# Designing a minibinder for a DUF2977 domain-containing protein

How does a small helical protein grip a surface that mixes oily side chains, charged groups and exposed backbone? Burying nonpolar groups is generally favorable, but a polar group stripped of water needs a new partner. The target here, a DUF2977 domain-containing protein, poses this problem across a site built from strands, loops and helices.

The target sequence is: MEIEKVVYNVHNGQPFLVVKNEEGENVYPEFEYTEVPVPEGVYLPAFFDVYKNQWIGSTKEEFEKTLPKETSVNKDLLISQLTIKVAAQESEMTQLKSLIGNLTLEVAQLKGGAMG

The starting design, a 75-residue minibinder with three helices, is: PSEAEQEREIERLARIQVEAMSRTMRRQRARIYLAERGEAIPEDASDDEIDRLAARINFEIYLRQNREAVARLSQ

Structure prediction before any mutation:
């Protein structure tokens, strides 16, 4: 299926992929959205201010205060586990990209052919 | 559609959603996800390592969300 545009939840910046339905109409989310992406350097919590037509975010320090405190005891273990997982995931991601290419044709069939 | 076709579509959409975010947003969401589980991105990880980890974490988040959304559409 073809992505017509990306819109973003005004309360958290989460992207939503706008696609056409079977009638050829763009399907938008039920939540409030904007077409303005969250800029680089804007930190959560953030929201889109419709009057200013811009994202209002937090400082990096404010964002970091919202995070639960982590235990430092597991730092070396966490690094090792994440490094291993990332390397394994990169191999799987390459395989998934191949499969995704094949699925593009099947998705087109699903959206177009199902209508008959 | 088959369950396999739905799963492939779910994965494709998750990948595109990850790519739609800024680098700053991917890193922040990954930090939130890890912090909720008592974990963190290592302070001495390279930018490249951080970006790869953030992409993987956000992929998993969207994969879960897309599976839930497809399940609701099946009702």
């Amino acid at each position: 299926m073809e992505i017509e545009k990306v819109v973003y939840n005004v309360h958290n910046g989460q992207p939503f992929l706008v696609v056409k339905n079977e009638e050829g109409e763009n399907v938008y989310p039920e939540f409030e959205y904007t077409e303005v992406p969250v800029p680089e350097g804007v930190y959560l919590p953030a929201f889109f201010d419709v009057y200013k037509n811009q994202w209002i975010g937090s400082t990096k320090e404010e964002f970091e205060k919202t995070l639960p405190k982590e235990t430092s005891v597991n730092k070396d273990l966490l690094i090792s586990q994440l490094t291993i997982k990332v390397a394994a995931q990169e191999s799987e991601m390459t395989q998934l990209k191949s499969l995704i290419g094949n699925l593009t044709l099947e998705v087109a069939q699903l959206k177009g052919g199902a209508m008959g | 559609p088959s369950e396999a076709e739905q799963e492939r579509e779910i994965e494709r959409l998750a990948r595109i959603q990850v790519e739609a975010m800024s680098r700053t947003m991917r890193r922040q969401r990954a930090r939130i996800y890890l912090a909720e589980r008592g974990e963190a991105i290592p302070e001495d990880a390279s930018d490249d390592e951080i970006d790869r980890l953030a992409a993987r974490i956000n992929f998993e988040i969207y994969l879960r969300q897309n599976r839930e959304a497809v399940a609701r559409l099946s009702q």

Every structure and every effect on binding described here comes from computation rather than experiment. Each mutant carries substitutions in the binder and is compared with the parent, meaning the best design so far.

## 1. What happens with R8->V + A20->K + E36->L + E43->D?

Predicted binding is far weaker, and the parent stays. Of these binder residues, only A20 in the first helix has steady contacts: it rests on target V6 and P15, and its backbone hydrogen-bonds to target Y8. A charged lysine may suit that nonpolar patch poorly, but the mutant cannot be placed reliably, and no substitution can be singled out.

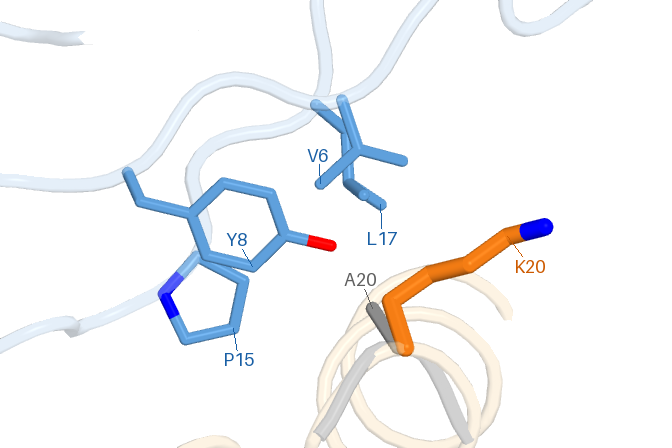
A20->K laid onto the parent's pose, with the old side chain gray, the new one orange, and target V6, Y8, P15 and L17 blue. These views use one predicted model apiece and draw its polar contacts as dashes; the description keeps to bonds found in a majority of the models.

## 2. How does E5->W + A20->I + E36->D + D44->Q fare?

This mutant is predicted to bind far worse and has no dependable pose. Again, A20 is the only altered residue with steady contacts in the parent. Isoleucine is nonpolar, but its branch near the backbone might fit awkwardly against target V6 and P15. The other substitutions could also contribute.

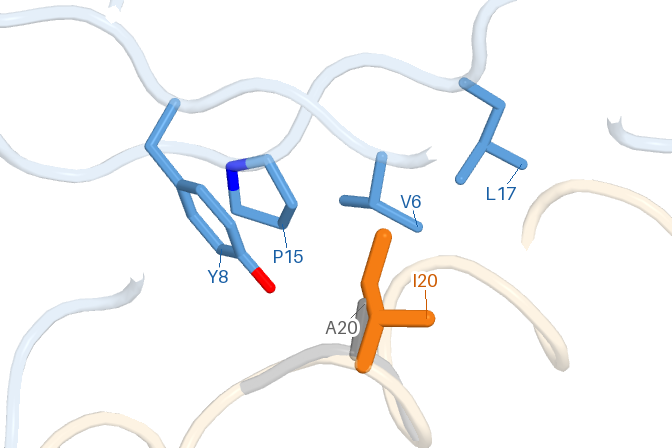
A20->I laid onto the parent's pose beside target V6, Y8, P15 and L17.

## 3. What about M21->K + Q28->K?

Computed binding goes down sharply, leaving the pose uncertain. In the parent, M21 lies against target P15. Binder Q28, in the second helix, nestles against target Y43, L44 and F63 while hydrogen-bonding to the backbone of target V42 and L44. Either lysine may bring charge into a place that cannot compensate for it.

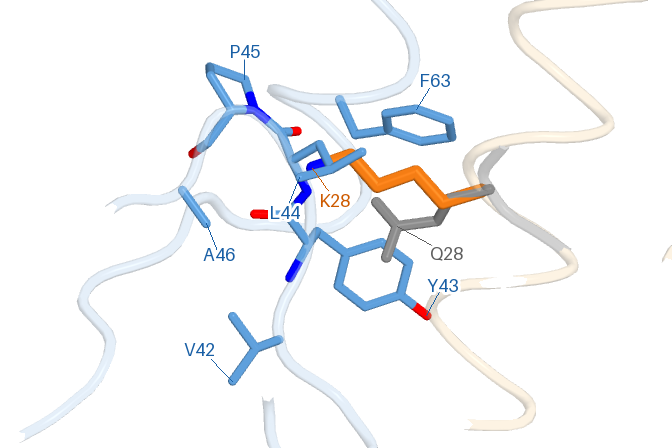
Q28->K laid onto the parent's pose near target V42, Y43, L44 and F63.

## 4. What does M25->S do?

It is predicted to be deleterious. Binder M25 reaches from the second helix to target V38 and L44, whereas serine only grazes V38. The binder shifts and its L13 meets target I3, which apparently does not make up for the lost hydrophobic packing.

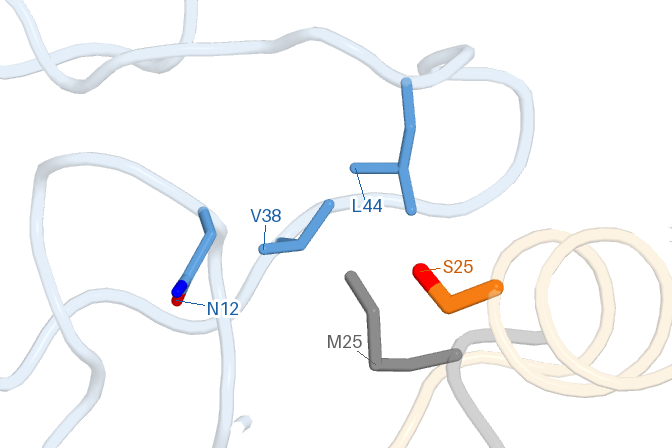
M25->S with target N12, V38 and L44.

## 5. Where does Q28->N + R31->L + E39->L + F59->R lead?

Predicted affinity is lower, and the binder sits in a different pose. Its positions 28 and 31 leave target F63 for L82, and the salt bridge from binder R31 to target E64 disappears. Binder N28 now hydrogen-bonds to target Q89, and binder L39 meets target L67. So much rearrangement reveals little about any one substitution.

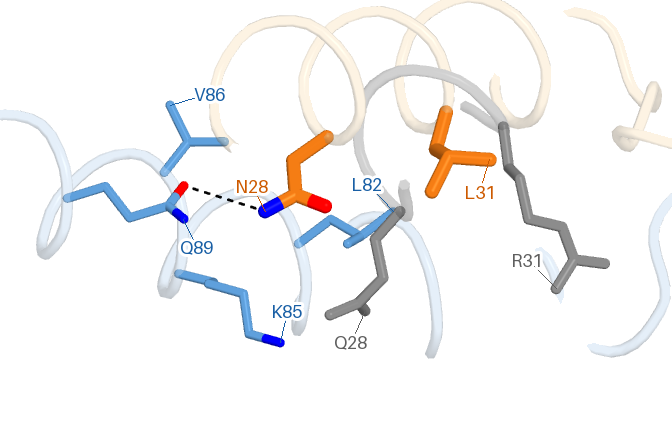
Q28->N + R31->L near target L82, K85, V86 and Q89, with the parent laid onto the new pose.

## 6. What is the effect of M25->A?

The mutant is predicted to bind worse. Alanine keeps no steady hold on target V38 or L44, and as the pose shifts, binder Q28 loses its hydrogen bond to the target V42 backbone. Since both serine and alanine fall short, this position probably needs reach as well as nonpolar character.

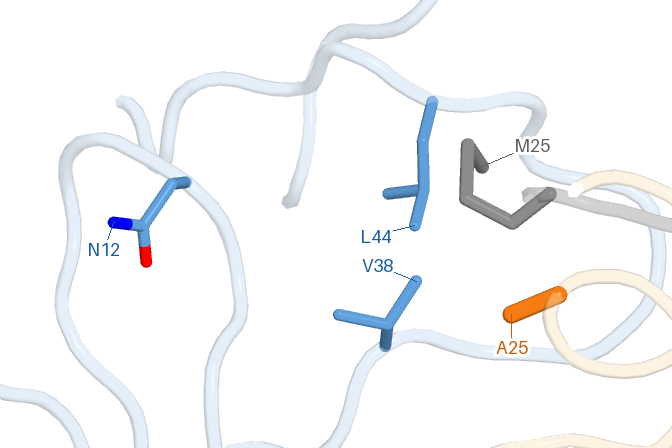
M25->A with target N12, V38 and L44.

## 7. How does S22->H + Q28->W compare?

Predicted binding is much weaker, with no reliable placement on the target. In the parent, loop residue S22 touches target E40. At binder position 28, tryptophan may be too bulky to fit among target Y43, L44 and F63, and it lacks glutamine's amide. Histidine's share in the outcome is unknown.

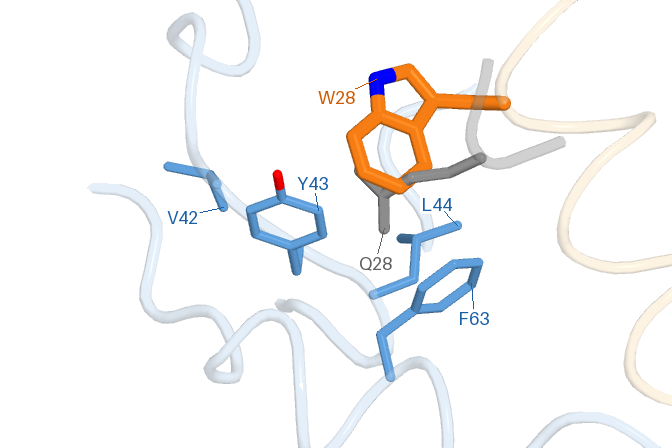
Q28->W laid onto the parent's pose among target V42, Y43, L44 and F63.

## 8. What follows from I16->K + S22->W + T24->K + P42->Y?

The combination is predicted to be strongly deleterious, and no trustworthy pose emerges. The parent's I16 covers target I3 and L17. Its T24 hydrogen-bonds to target E40 and the G41 backbone while leaning on target Y43. Lysine could disrupt either site, though the new aromatic residues may matter too.

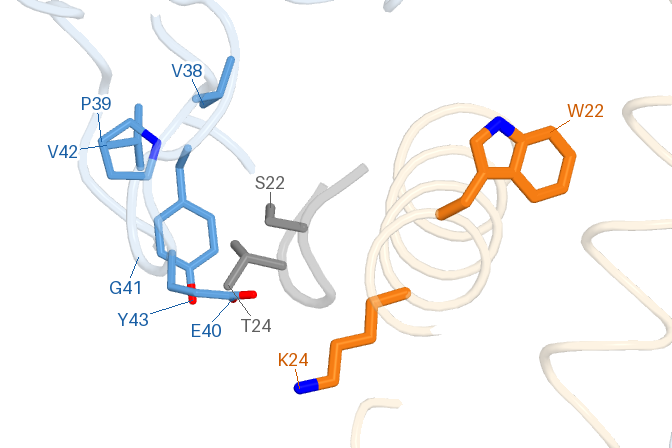
T24->K + S22->W laid onto the parent's pose along target V38 to Y43.

## 9. What does Q28->N do alone?

Computed binding goes up, and this mutant becomes the parent. Asparagine keeps the amide on a side chain one carbon shorter. In a shifted pose, it still touches target Y43, L44 and F63 and bonds to the L44 backbone, though no longer to V42. The shorter residue may seat the helix more comfortably, but no added contact explains the gain.

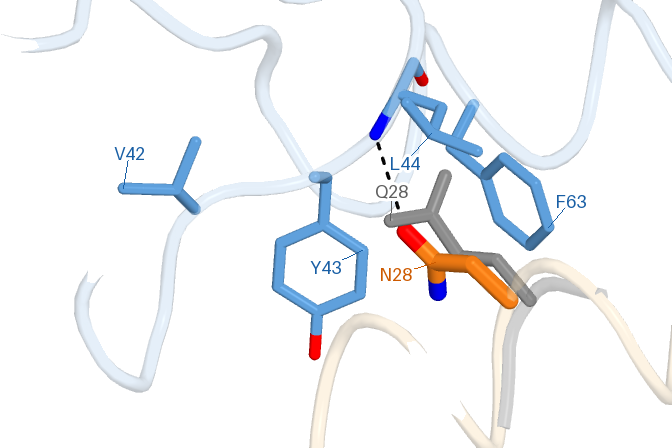
Q28->N among target V42, Y43, L44 and F63, with the previous parent laid onto the new pose.

## 10. And T24->K by itself?

Predicted affinity is far lower, and the pose becomes unreliable. Threonine sits near the start of the second helix, where its backbone and small hydroxyl-bearing side chain engage target E40 and G41. Lysine might seem a natural partner for glutamate, but close hydrogen-bond geometry appears to count for more here than opposite charge.

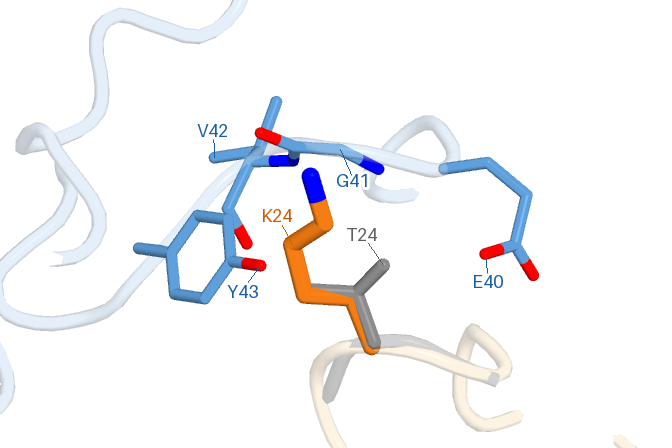
T24->K laid onto the parent's pose beside target E40, G41, V42 and Y43.

## 11. What comes of E9->P + S22->L + E39->S + A69->M?

The mutant is predicted to bind much worse and finds no convincing pose. In the parent, E9 brushes target M1, S22 touches target E40, and the other two lack steady contacts. These contacts explain little, although proline within the first helix could disturb the binder's own fold.

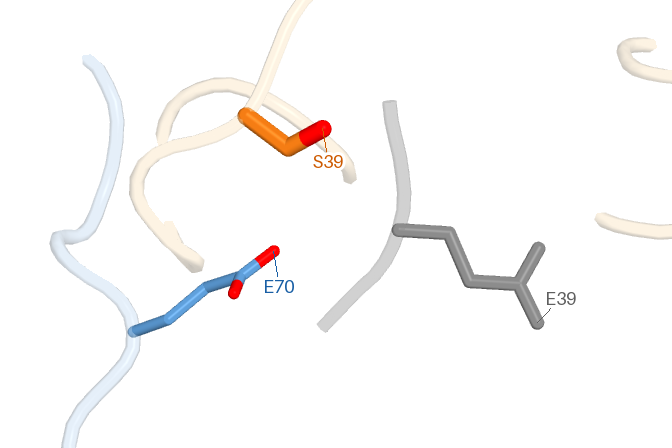
E39->S laid onto the parent's pose near target E70.

## 12. How does A20->L + Q65->D turn out?

The pair is predicted to be neutral and is not carried forward. Leucine still rests on target V6 and P15, but the pose shifts and the backbone bond to target Y8 goes. Binder R31 stops packing against target E64, and position 65 loses a faint touch on target Q89. Size alone therefore seems unlikely to explain the earlier mutants at binder position 20.

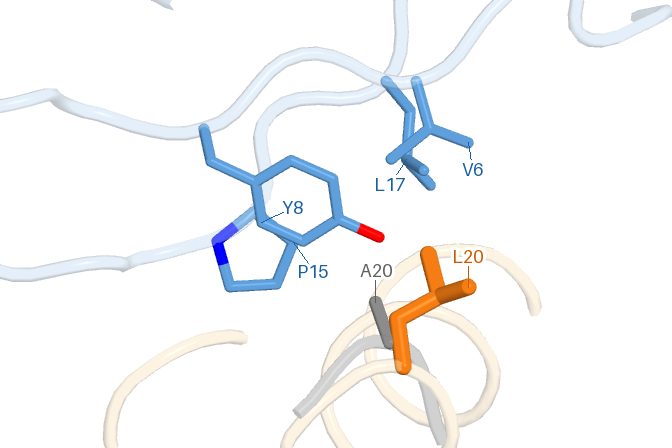
A20->L with target V6, Y8, P15 and L17.

## 13. What about L13->Q + S22->H?

Computed binding goes down steeply, with no well-defined pose. The parent's L13 lies against target M1, I3 and L17, an oily patch where a polar amide is plausibly unwelcome. However, S22->H also appears in mutant 7, so it remains a suspect.

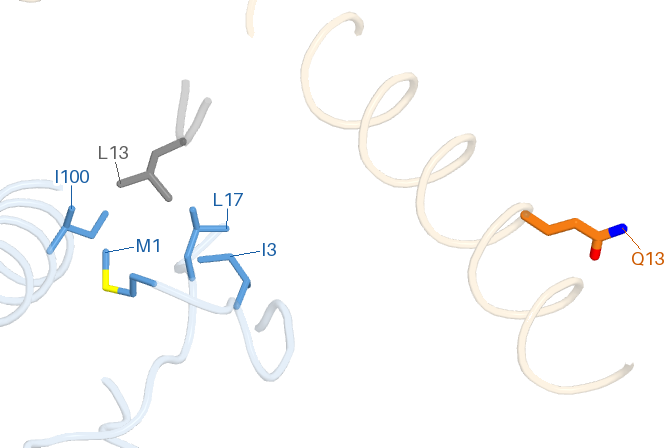
L13->Q laid onto the parent's pose near target M1, I3, L17 and I100.

## 14. What is the effect of R29->N?

Predicted binding is about the same, so the parent stays. Arginine leans on target Q14, whereas asparagine hydrogen-bonds to it. As the pose shifts, binder R31 takes over from binder A35 against target L67. These trades appear to balance.

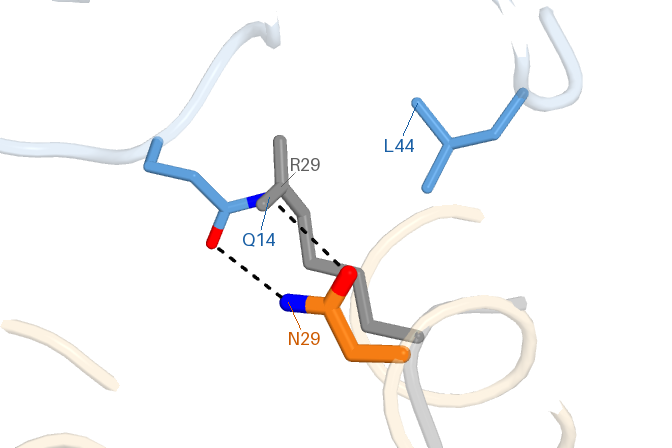
R29->N beside target Q14 and L44, with the parent laid onto the new pose.

## 15. How does L13->M + I41->L fare?

This mutant is predicted to bind better and becomes the parent. Methionine keeps leucine's contact with target L17 but not with M1 or I3, while binder position 41 has no steady contact before or after. The pose shifts, with binder R31 replacing binder A35 against target L67. That exchange also occurs in neutral mutant 14, so the contacts do not explain the gain, and neither substitution can claim it alone.

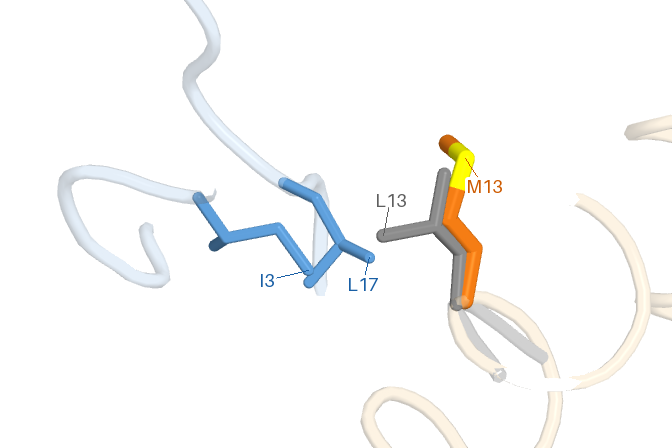
L13->M near target I3 and L17, with the previous parent laid onto the new pose.

## 16. What happens with R23->P + R29->F?

Computed binding hardly changes, and the parent is retained. Proline, which has no backbone NH, replaces a backbone hydrogen bond to target E40 with packing. Phenylalanine extends the contact with target Q14 to N12 and L44, while binder A20 slips off target P15. Gains and losses may cancel.

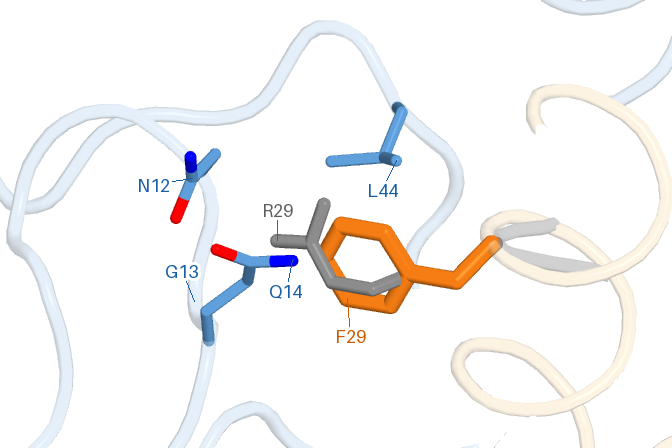
R29->F among target N12, G13, Q14 and L44, with the parent laid onto the new pose.

## 17. What does Y62->H do?

It is predicted to be neutral and is not kept. Both rings reach from the third helix to target P15, although the pose shifts and binder A20 leaves that proline. Aromatic faces often pair well with proline, and either ring seems adequate here.

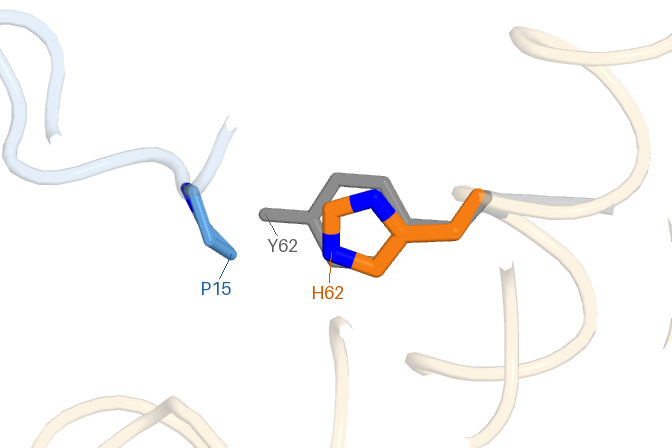
Y62->H beside target P15, with the parent laid onto the new pose.

## 18. Where does R12->E + R23->P + E39->I + R56->E lead?

Predicted affinity is essentially unchanged, so the parent stays. Binder position 12 loses its hydrogen bond to the target M1 backbone, and P23 again swaps a bond to target E40 for packing. Position 39 moves from target L78 to I100, and E56 meets target L99. Binder Y33 also gains target E92 and L96, and binder L34 gains target I100. The new contacts may offset the lost bonds.

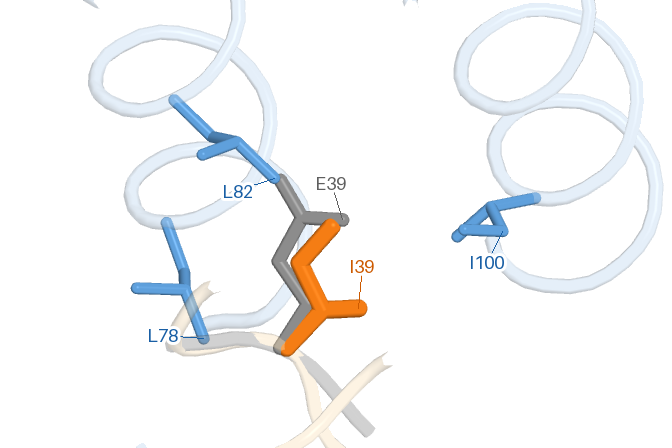
E39->I near target L78, L82 and I100, with the parent laid onto the new pose.

## 19. How does S22->Y + R23->P + R29->F + E39->L compare?

Predicted binding is stronger, and all four substitutions are kept. Where serine touches only target E40, tyrosine also covers target P37 and P39. Leucine replaces a charged residue beside target L78 and reaches target L82 too. Binder P23 rests on target E40, and binder F29 spreads over target G13, Q14 and L44.

In the shifted pose, binder N28 moves its hydrogen bond from the backbone of target L44 to that of V42. Binder Y33 meets target L96, binder A40 meets target E70, and binder A20 leaves target P15. Because R23->P + R29->F is neutral in the same parent, the gain probably involves the wider nonpolar contacts of Y22, L39 or both.

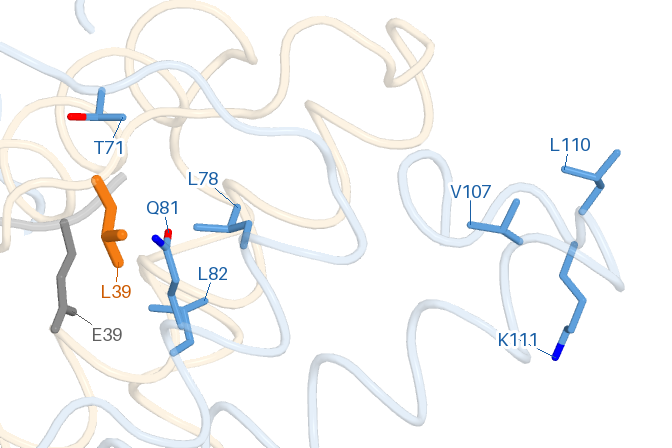
E39->L with target residues including L78, Q81, L82 and V107.

## What does this target want from a binder?

Mutant 19 is the best design overall and is predicted to bind far better than the start. It carries L13->M + S22->Y + R23->P + Q28->N + R29->F + E39->L + I41->L, and its interface is modelled with confidence.

Its sequence is: PSEAEQEREIERMARIQVEAMYPTMRRNFARIYLAERGLALPEDASDDEIDRLAARINFEIYLRQNREAVARLSQ

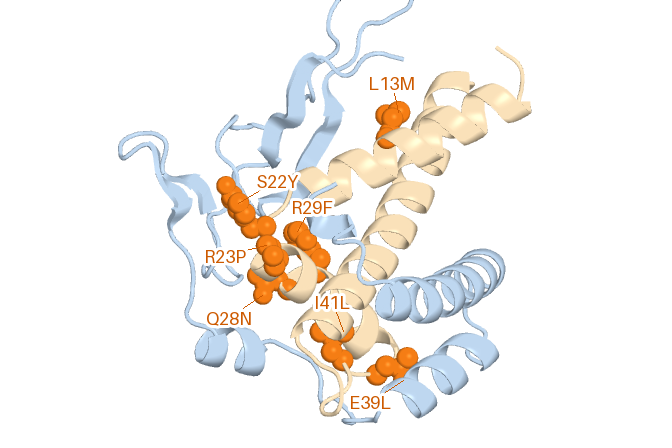
The final complex, with the target pale blue, the binder pale orange, and side chains that differ from the start as orange spheres.

The predictions favor a binder whose second helix fits closely against the target loop from V38 to L44. Single substitutions give the clearest guidance: a small hydrogen-bonding threonine at binder position 24, a long nonpolar side chain at 25, and a short amide at 28. Nearby, binder R31 forms a salt bridge with target E64.

Evidence around this core is less direct, because most substitutions come in groups. The favored design has nonpolar residues at binder positions 13 and 20 facing the target's strands, tyrosine at 22 against target prolines, and leucine at 39 against target leucines. Binder positions 29 and 62 tolerate the alternatives tried.

The predictions argue against lysine at binder position 24 and small residues at 25. More tentatively, they disfavor lysine or tryptophan at 28, charged or polar side chains on the oily strand patch, and proline within the first helix.